# A minibinder for the helix and strand of a Dabb family protein

A phenylalanine on a helix otherwise rich in charged residues marks this site on a Dabb family protein from Betaproteobacteria. Beside the helix runs a β-strand, and a 92-residue minibinder lies across both.

Target: MAIKHIVLVKFNGEASEGKIAELSKAFAELQFKIKGITAFEAGVNESPEGLNRGLTHAFVMSFVDGAARDAYLPHEQHQAFVSNLKPYLDDVLVVDYSL

Starting binder: HLNDPVPNEVMMAFFDKLFAFVKKHAEGGGLQVPYSFRPDMTFKEFKAELDRIKRNIFRQLKSKEAREEFEQIEKEIDEEYEKVLREFEAAQ

The predicted pose of the binder on its target:
């Protein structure tokens, strides 16, 4: 079963727009470094309904199956990326579901 | 040939070029670019996504100077895409 891994974040005041672009690119590039990632999408949360809870950006990573997602989470490249991302976040919400 | 997968290093090179422009202009005024890539994209699919990203960027640019700069980048990307496709076809 394919997996959608949705990461919604609130970037804090330490994150310049250039830093956000850099982090978004680094996140996308994981699909070329880690096996089993089948797609990546990114965008600004432009929802107009007042229901965004302060979350500013969305990242969607697709995996071929649950085993690929499970291998991704502890992967060295993913952990290094997380270490670079965390100082710039005030909040994060993660949703995973199977297709 | 258009239905053949694009090598990952080729996709990364185009991504690098687009994101150098995005990073430069994000620091100057909030350029926000949604994108979608897959490791197994064909040349046809990758070209379509490049074109979508280019249109999205251009739509957000407000100054004539930024638009002219981006039009040159678009031309370079189109020329490089055609060159890479020809080289890939010649190697088959």
């Amino acid at each position: 079963m394919a997996i959608k891994h949705i990461v919604l974040v609130k970037f804090n005041g330490e994150a310049s727009e250039g830093k956000i672009a850099e982090l978004s690119k680094a996140f996308a590039e994981l699909q070329f470094k880690i096996k089993g990632i089948t797609a990546f999408e990114a965008g600004v949360n432009e929802s107009p309904e007042g229901l965004n809870r302060g979350l500013t950006h969305a990242f969607v990573m697709s995996f071929v199956d649950g085993a690929a997602r499970d291998a991704y989470l502890p992967h060295e490249q993913h952990q290094a990326f997380v270490s670079n991302l965390k100082p710039y976040l005030d909040d994060v919400l993660v949703v995973d579901y199977s297709l | 040939h258009l239905n053949d997968p694009v090598p990952n290093e080729v996709m990364m090179a185009f991504f690098d070029k687009l994101f150098a422009f995005v990073k430069k202009h994000a620091e100057g005024g909030g350029l926000q670019v949604p994108y979608s890539f897959r490791p197994d994209m064909t040349f046809k699919e990758f070209k379509a996504e490049l074109d979508r990203i280019k249109r999205n960027i251009f739509r957000q640019l407000k100054s004539k100077e930024a638009r002219e700069e981006f039009e040159q980048i678009e031309k370079e990307i189109d020329e490089e895409y055609e060159k890479v496709l020809r080289e890939f076809e010649a190697a088959q």

That phenylalanine is the target's F32, covered by the binder's N8, M11 and M12. The binder's Y35 and F37 pair their backbones with the target's A42 and F40. All structures and binding outcomes here are computed rather than measured. Each mutant alters the binder and is compared with the current lead, initially the starting design.

## The first helix and the residues beyond it

Q: Judge the K23E mutant: does predicted binding drop?

A: No, it holds about steady, and the lead is unchanged. K23, on the binder's first helix, forms a salt bridge with the target's E22. Glutamate gives up that attraction but still rests against E22, suggesting the bridge contributes little.

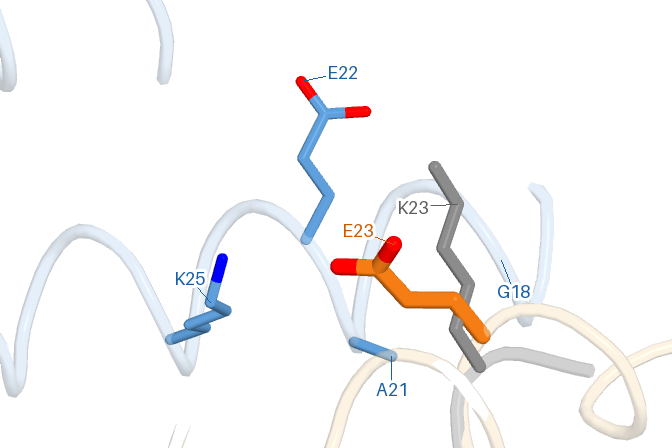
K23E near the target's G18, A21, E22 and K25, with the old side chain gray, the new one orange and target residues blue. Each close-up shows one of several predicted models, with close polar atoms joined by dashes; the text follows the consensus of the predictions, so the two can differ.

Q: Do D16N, F19Y and E27N make the binder bind better?

A: No, it is predicted to bind worse. In the lead, D16 forms a salt bridge with the target's K25, F19 lies against that same lysine, and loop residue E27 only grazes the target. The mutant has no reliable pose. Neutralising D16 may hurt, but the three mutations cannot be separated.

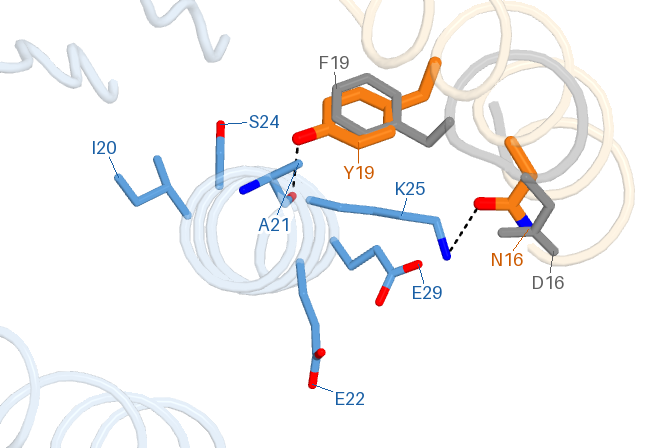
F19Y and D16N beside the target's A21, E22, S24, K25 and E29.

Q: Is the A26Y and S36I mutant better, worse or the same as the current lead?

A: Worse, by prediction. The binder's A26 sits in a loop against the target's E17, and its S36 in the strand against the target's E41. Both replacements put hydrophobic bulk beside a glutamate, a plausible mismatch, though the pose is too uncertain to confirm it.

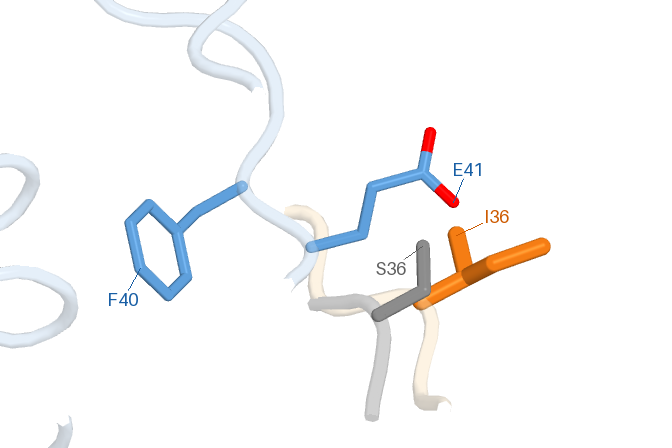
S36I next to the target's F40 and E41.

## The loop and the paired strand

Q: How do E27D and Y35F alter recognition of the target?

A: Predicted recognition improves, and this becomes the current lead. The shorter D27 gains a hydrogen bond to the backbone of the target's G18. F35 loses tyrosine's hydrogen bonds to the target's S24, but nestles against S24, A28, F40 and A42 and keeps the backbone pairing. This largely nonpolar patch seems content with a plain ring, although either mutation could supply the gain.

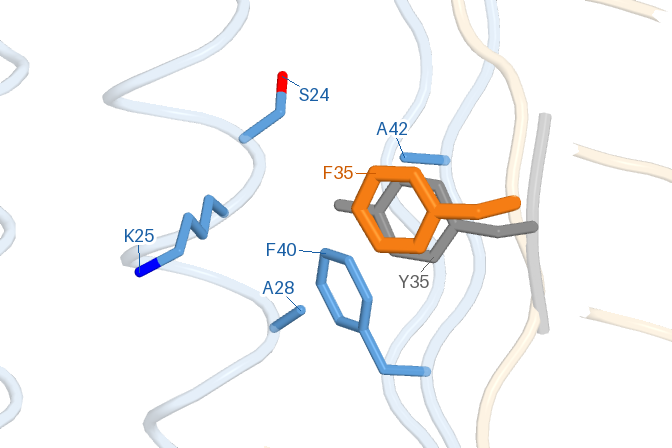
Y35F among the target's S24, K25, A28, F40 and A42.

Q: Would K23E with Q32N strengthen the binder's grip?

A: Yes, the modelled grip strengthens, and both mutations are kept. E23 trades the bridge to the target's E22 for one to its K25, and leans on A21 and E22 despite the latter's like charge. The binder's N32 stays against the target's V44 and adds a hydrogen bond to E46. K23E alone made little difference on the earlier lead, so Q32N or the combination may be responsible.

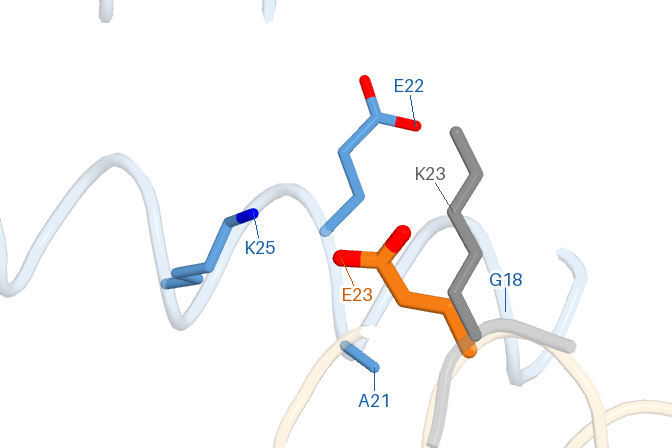
K23E beside the target's A21, E22 and K25.

Q: Does the F37L mutant outperform the current lead?

A: No, it is predicted to underperform. L37 keeps the strand pairing with the target's F40, adds a backbone hydrogen bond to Q31 and touches F32. Contacts along the binder's first helix also shift, with F15 leaving the target's K25 and A28. The ring at 37 may help position the binder; the added contacts evidently do not make up for its loss.

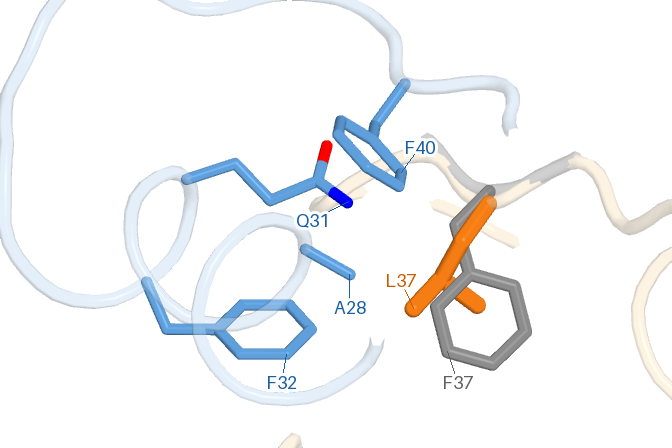
F37L near the target's A28, Q31, F32 and F40.

Q: Judge the D27N mutant: does predicted binding drop?

A: No, it stays about level, and D27 remains. The neutral amide loses the hydrogen bond to the target's G18 and merely brushes S16, E17 and G18. Neither that bond nor the charge appears essential.

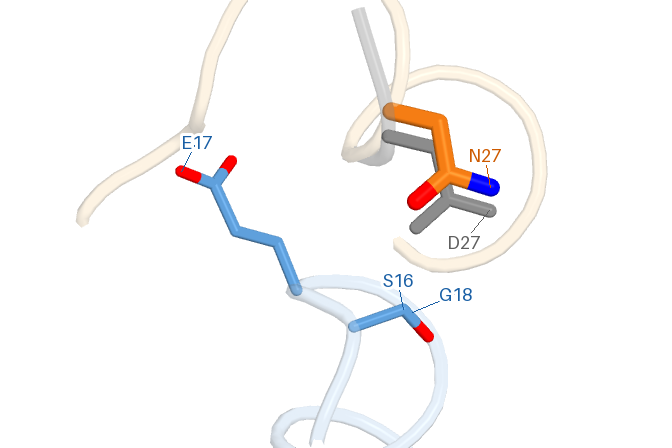
D27N by the target's S16, E17 and G18.

## Where helix and strand meet the target together

Q: Do F15Y, D16E and F37L improve binding?

A: No, predicted binding is far worse, with no dependable pose. The lead's F15 rests on the target's K25, A28 and E29, its D16 bridges to K25, and its F37 pairs with F40. F37L is already unfavorable alone, and the added hydroxyl and longer acid may crowd the target helix as well.

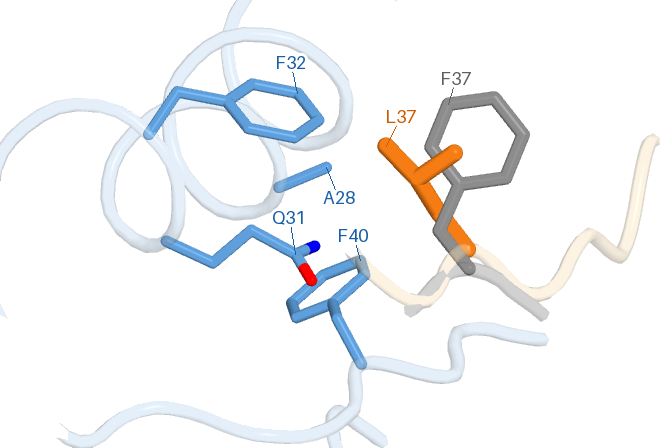
F37L with the target's A28, Q31, F32 and F40.

Q: Is the N8Q, F15D and F37L mutant better, worse or the same?

A: Its predicted binding is worse. Q8 still touches the target's F32, and L37 still pairs with F40. D15, however, gives up the ring's packing and sets a negative charge near the target's E29. Repulsion is plausible, but F37L could account for the decline by itself.

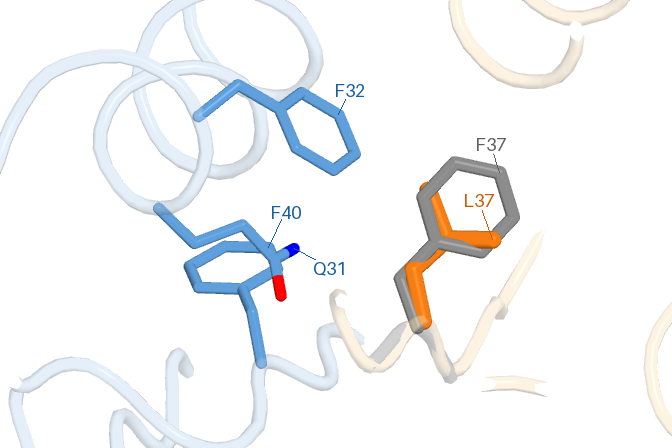
F37L alongside the target's Q31, F32 and F40.

Q: How does V33K alter recognition?

A: Predicted recognition worsens greatly, and no trustworthy pose emerges. V33, in the loop before the binder's strand, hardly reaches the target's A42, so lost contacts explain little. A long, charged lysine may disturb the loop that positions the strand.

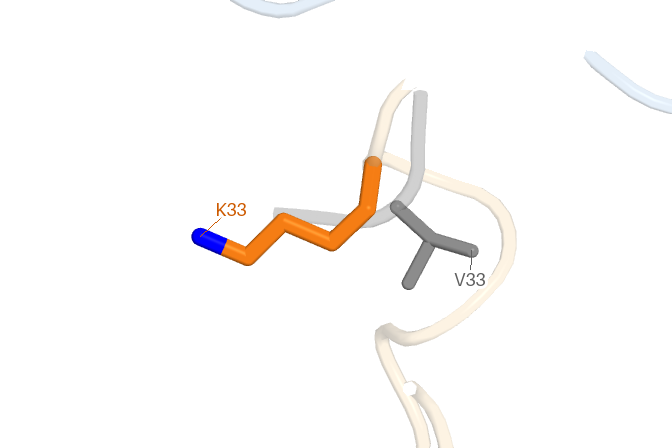
V33K, with no target residue close enough to draw.

Q: Would F35N and F37Q strengthen the grip?

A: No, the computed grip is far weaker and the pose uncertain. Both residues pair with the target strand in the lead, and F35 also covers the target's S24, A28, F40 and A42. Polar amides could in principle make the same backbone bonds, so the hydrophobic side chains probably matter.

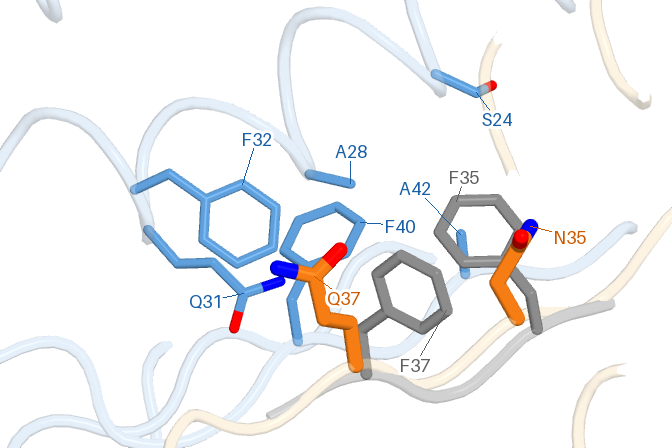
F35N and F37Q laid onto the earlier design's pose, near the target's S24, A28, Q31, F32, F40 and A42.

Q: Does the F15L mutant outperform the current lead?

A: Yes, it is predicted to, and it takes over as lead. Where the ring pressed on the target's K25, A28 and E29, leucine only skims K25, E29 and F32. Meanwhile the binder's M12 gains contact with E29. A smaller nonpolar side chain may let the two helices settle together more comfortably.

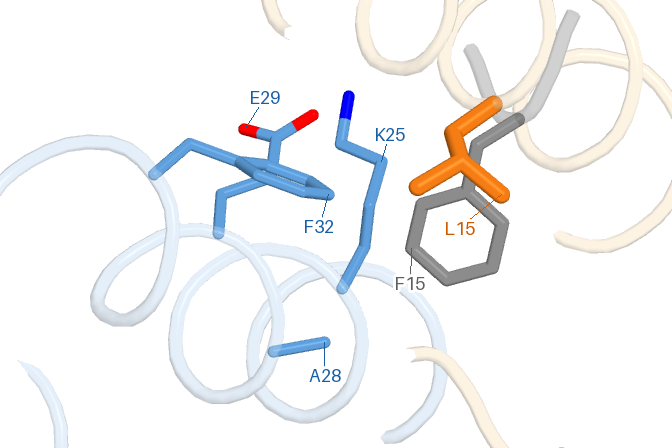
F15L facing the target's K25, A28, E29 and F32.

Q: Judge the M12K, E23T and P39V mutant: does predicted binding drop?

A: Yes, it drops. K12 stays on the target's F32 and forms a salt bridge with E29, but also approaches the positive K25. T23 largely loses the packing on the target's A21 and E22. V39 keeps proline's contacts with the target's Q31 and T38 and adds a backbone hydrogen bond to T38. The new bonds apparently fail to offset the costs, which cannot be pinned on one mutation.

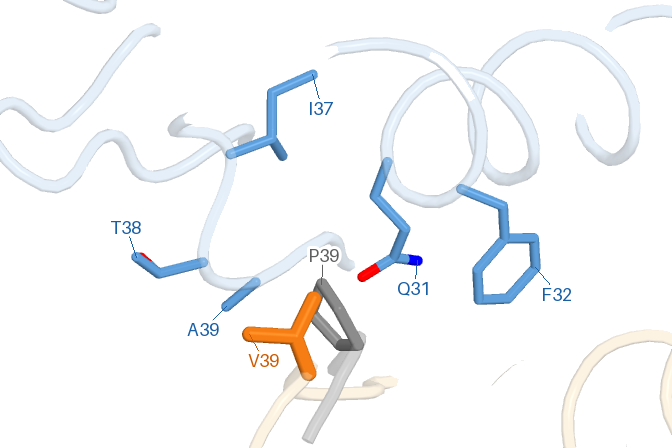
P39V near the target's Q31, F32, I37, T38 and A39.

## The binder's body and its contact face

Q: Does F88H make the binder bind better?

A: No, it is predicted to bind far worse. Neither residue at this position on the third helix steadily touches the target, yet the binder's F35 loses contact with the target's S24. A more polar histidine may unsettle the fold supporting the interface.

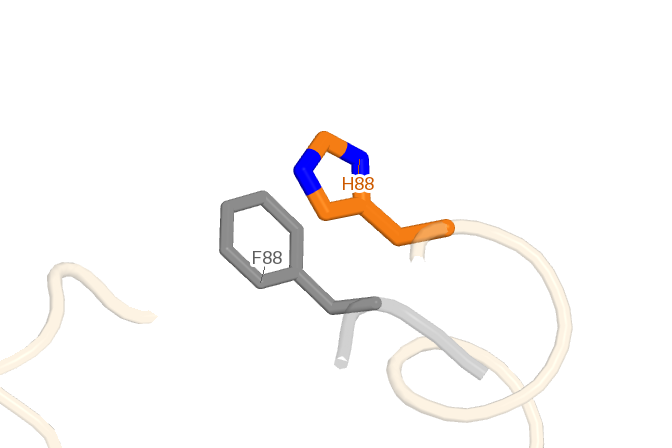
F88H, with the old binder laid onto the new pose and no target residue close enough to draw.

Q: Is the D16I and F35I mutant better, worse or the same?

A: Far worse, according to the prediction. I16 cannot form the salt bridge with the target's K25. I35 retains the backbone pairing with the target's A42 and packing on F40, but no longer reaches S24 or A28. Either loss could loosen the hold on the target helix.

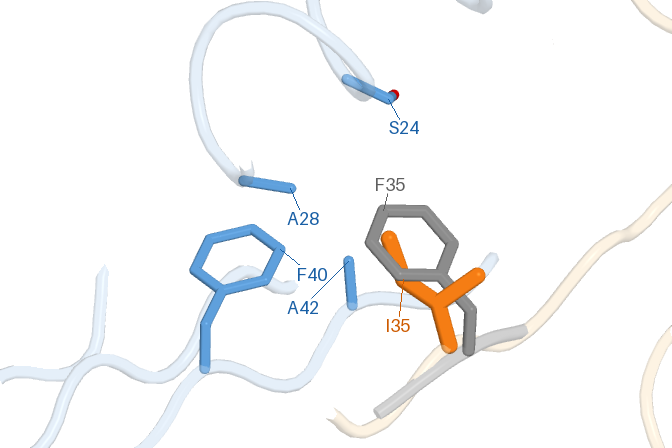
F35I among the target's S24, A28, F40 and A42.

Q: How do L15W and F35R alter recognition?

A: Modelled recognition worsens sharply, leaving no convincing pose. Tryptophan brings a large ring where leucine lightly meets the target helix, and arginine brings charge to the patch around the target's A28, F40 and A42. Both look like poor fits, though neither is tested alone.

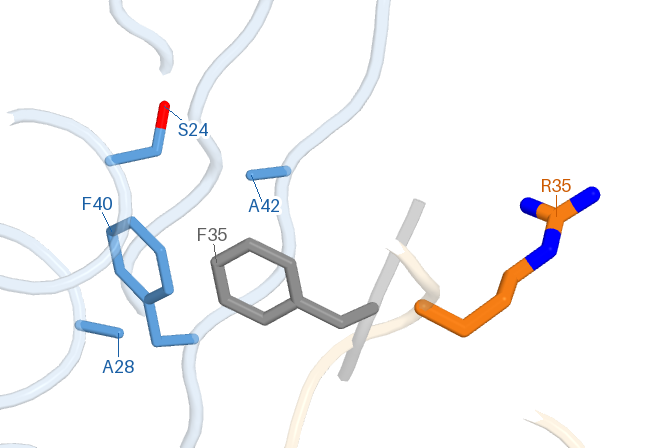
F35R laid onto the earlier design's pose, by the target's S24, A28, F40 and A42.

Q: Would P34L and S36Y strengthen the grip?

A: No, the predicted grip weakens greatly. L34 sits more firmly on the target's G43 than proline does, and Y36 reaches the target's A39 as well as E41. These extra contacts do not explain the decline; losing proline's rigidity just before the strand might.

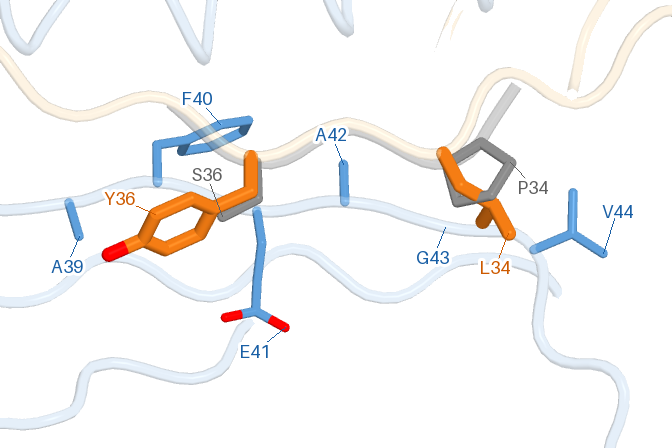
S36Y and P34L along the target's strand from A39 to V44.

Q: Does the G28E, K54A and F58L mutant outperform the current lead?

A: Yes, it is predicted to, and all three mutations are kept. Binder position 28 lies in a loop, and 54 and 58 in the second helix. None steadily touches the target before or after, so any benefit is presumably indirect, perhaps through the binder's shape.

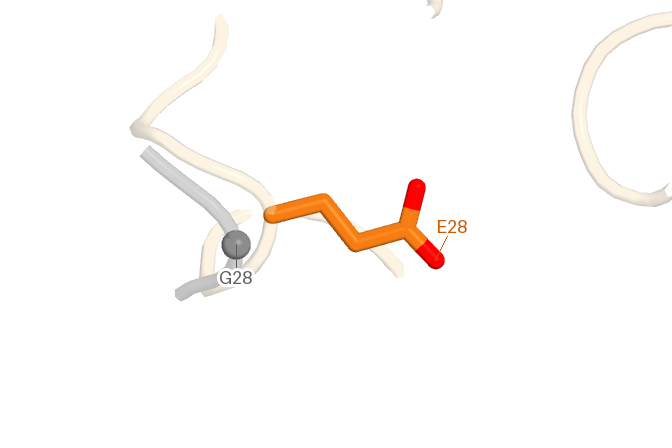
G28E, with no target residue near enough to draw.

## What this target wants

That last mutant is the best overall, with a confidently modelled interface and far better predicted binding than the start. It carries F15L, K23E, E27D, G28E, Q32N, Y35F, K54A and F58L.

Final binder: HLNDPVPNEVMMAFLDKLFAFVEKHADEGGLNVPFSFRPDMTFKEFKAELDRIARNILRQLKSKEAREEFEQIEKEIDEEYEKVLREFEAAQ

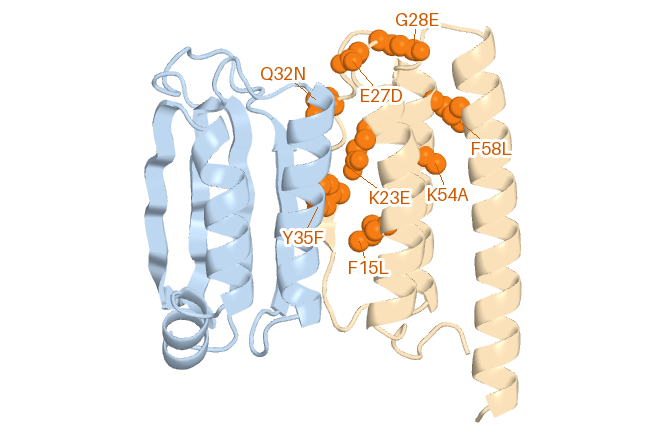
The final complex, with the target pale blue, the binder pale orange and side chains that differ from the start as orange spheres.

The predictions favor a binder strand with phenylalanines at 35 and 37, paired with the target's A42 and F40, and with F35 covering the patch between target helix and strand. They favor N8, M11, M12 and a modest leucine at 15 around the target's F32, and an acidic D16 with a nonpolar F19 against its K25. Binder positions 23 and 27 seem more tolerant of changes in charge, and the new polar bonds made by E23, D27 and N32 do not persist in the final model.

The predictions disfavor leucine at binder position 37, lysine at 33 and histidine at 88. Less certainly, since these come with other mutations, they argue against polar or smaller replacements for F35, removing the charge at 16, bulk at 15 or 36, and giving up P34.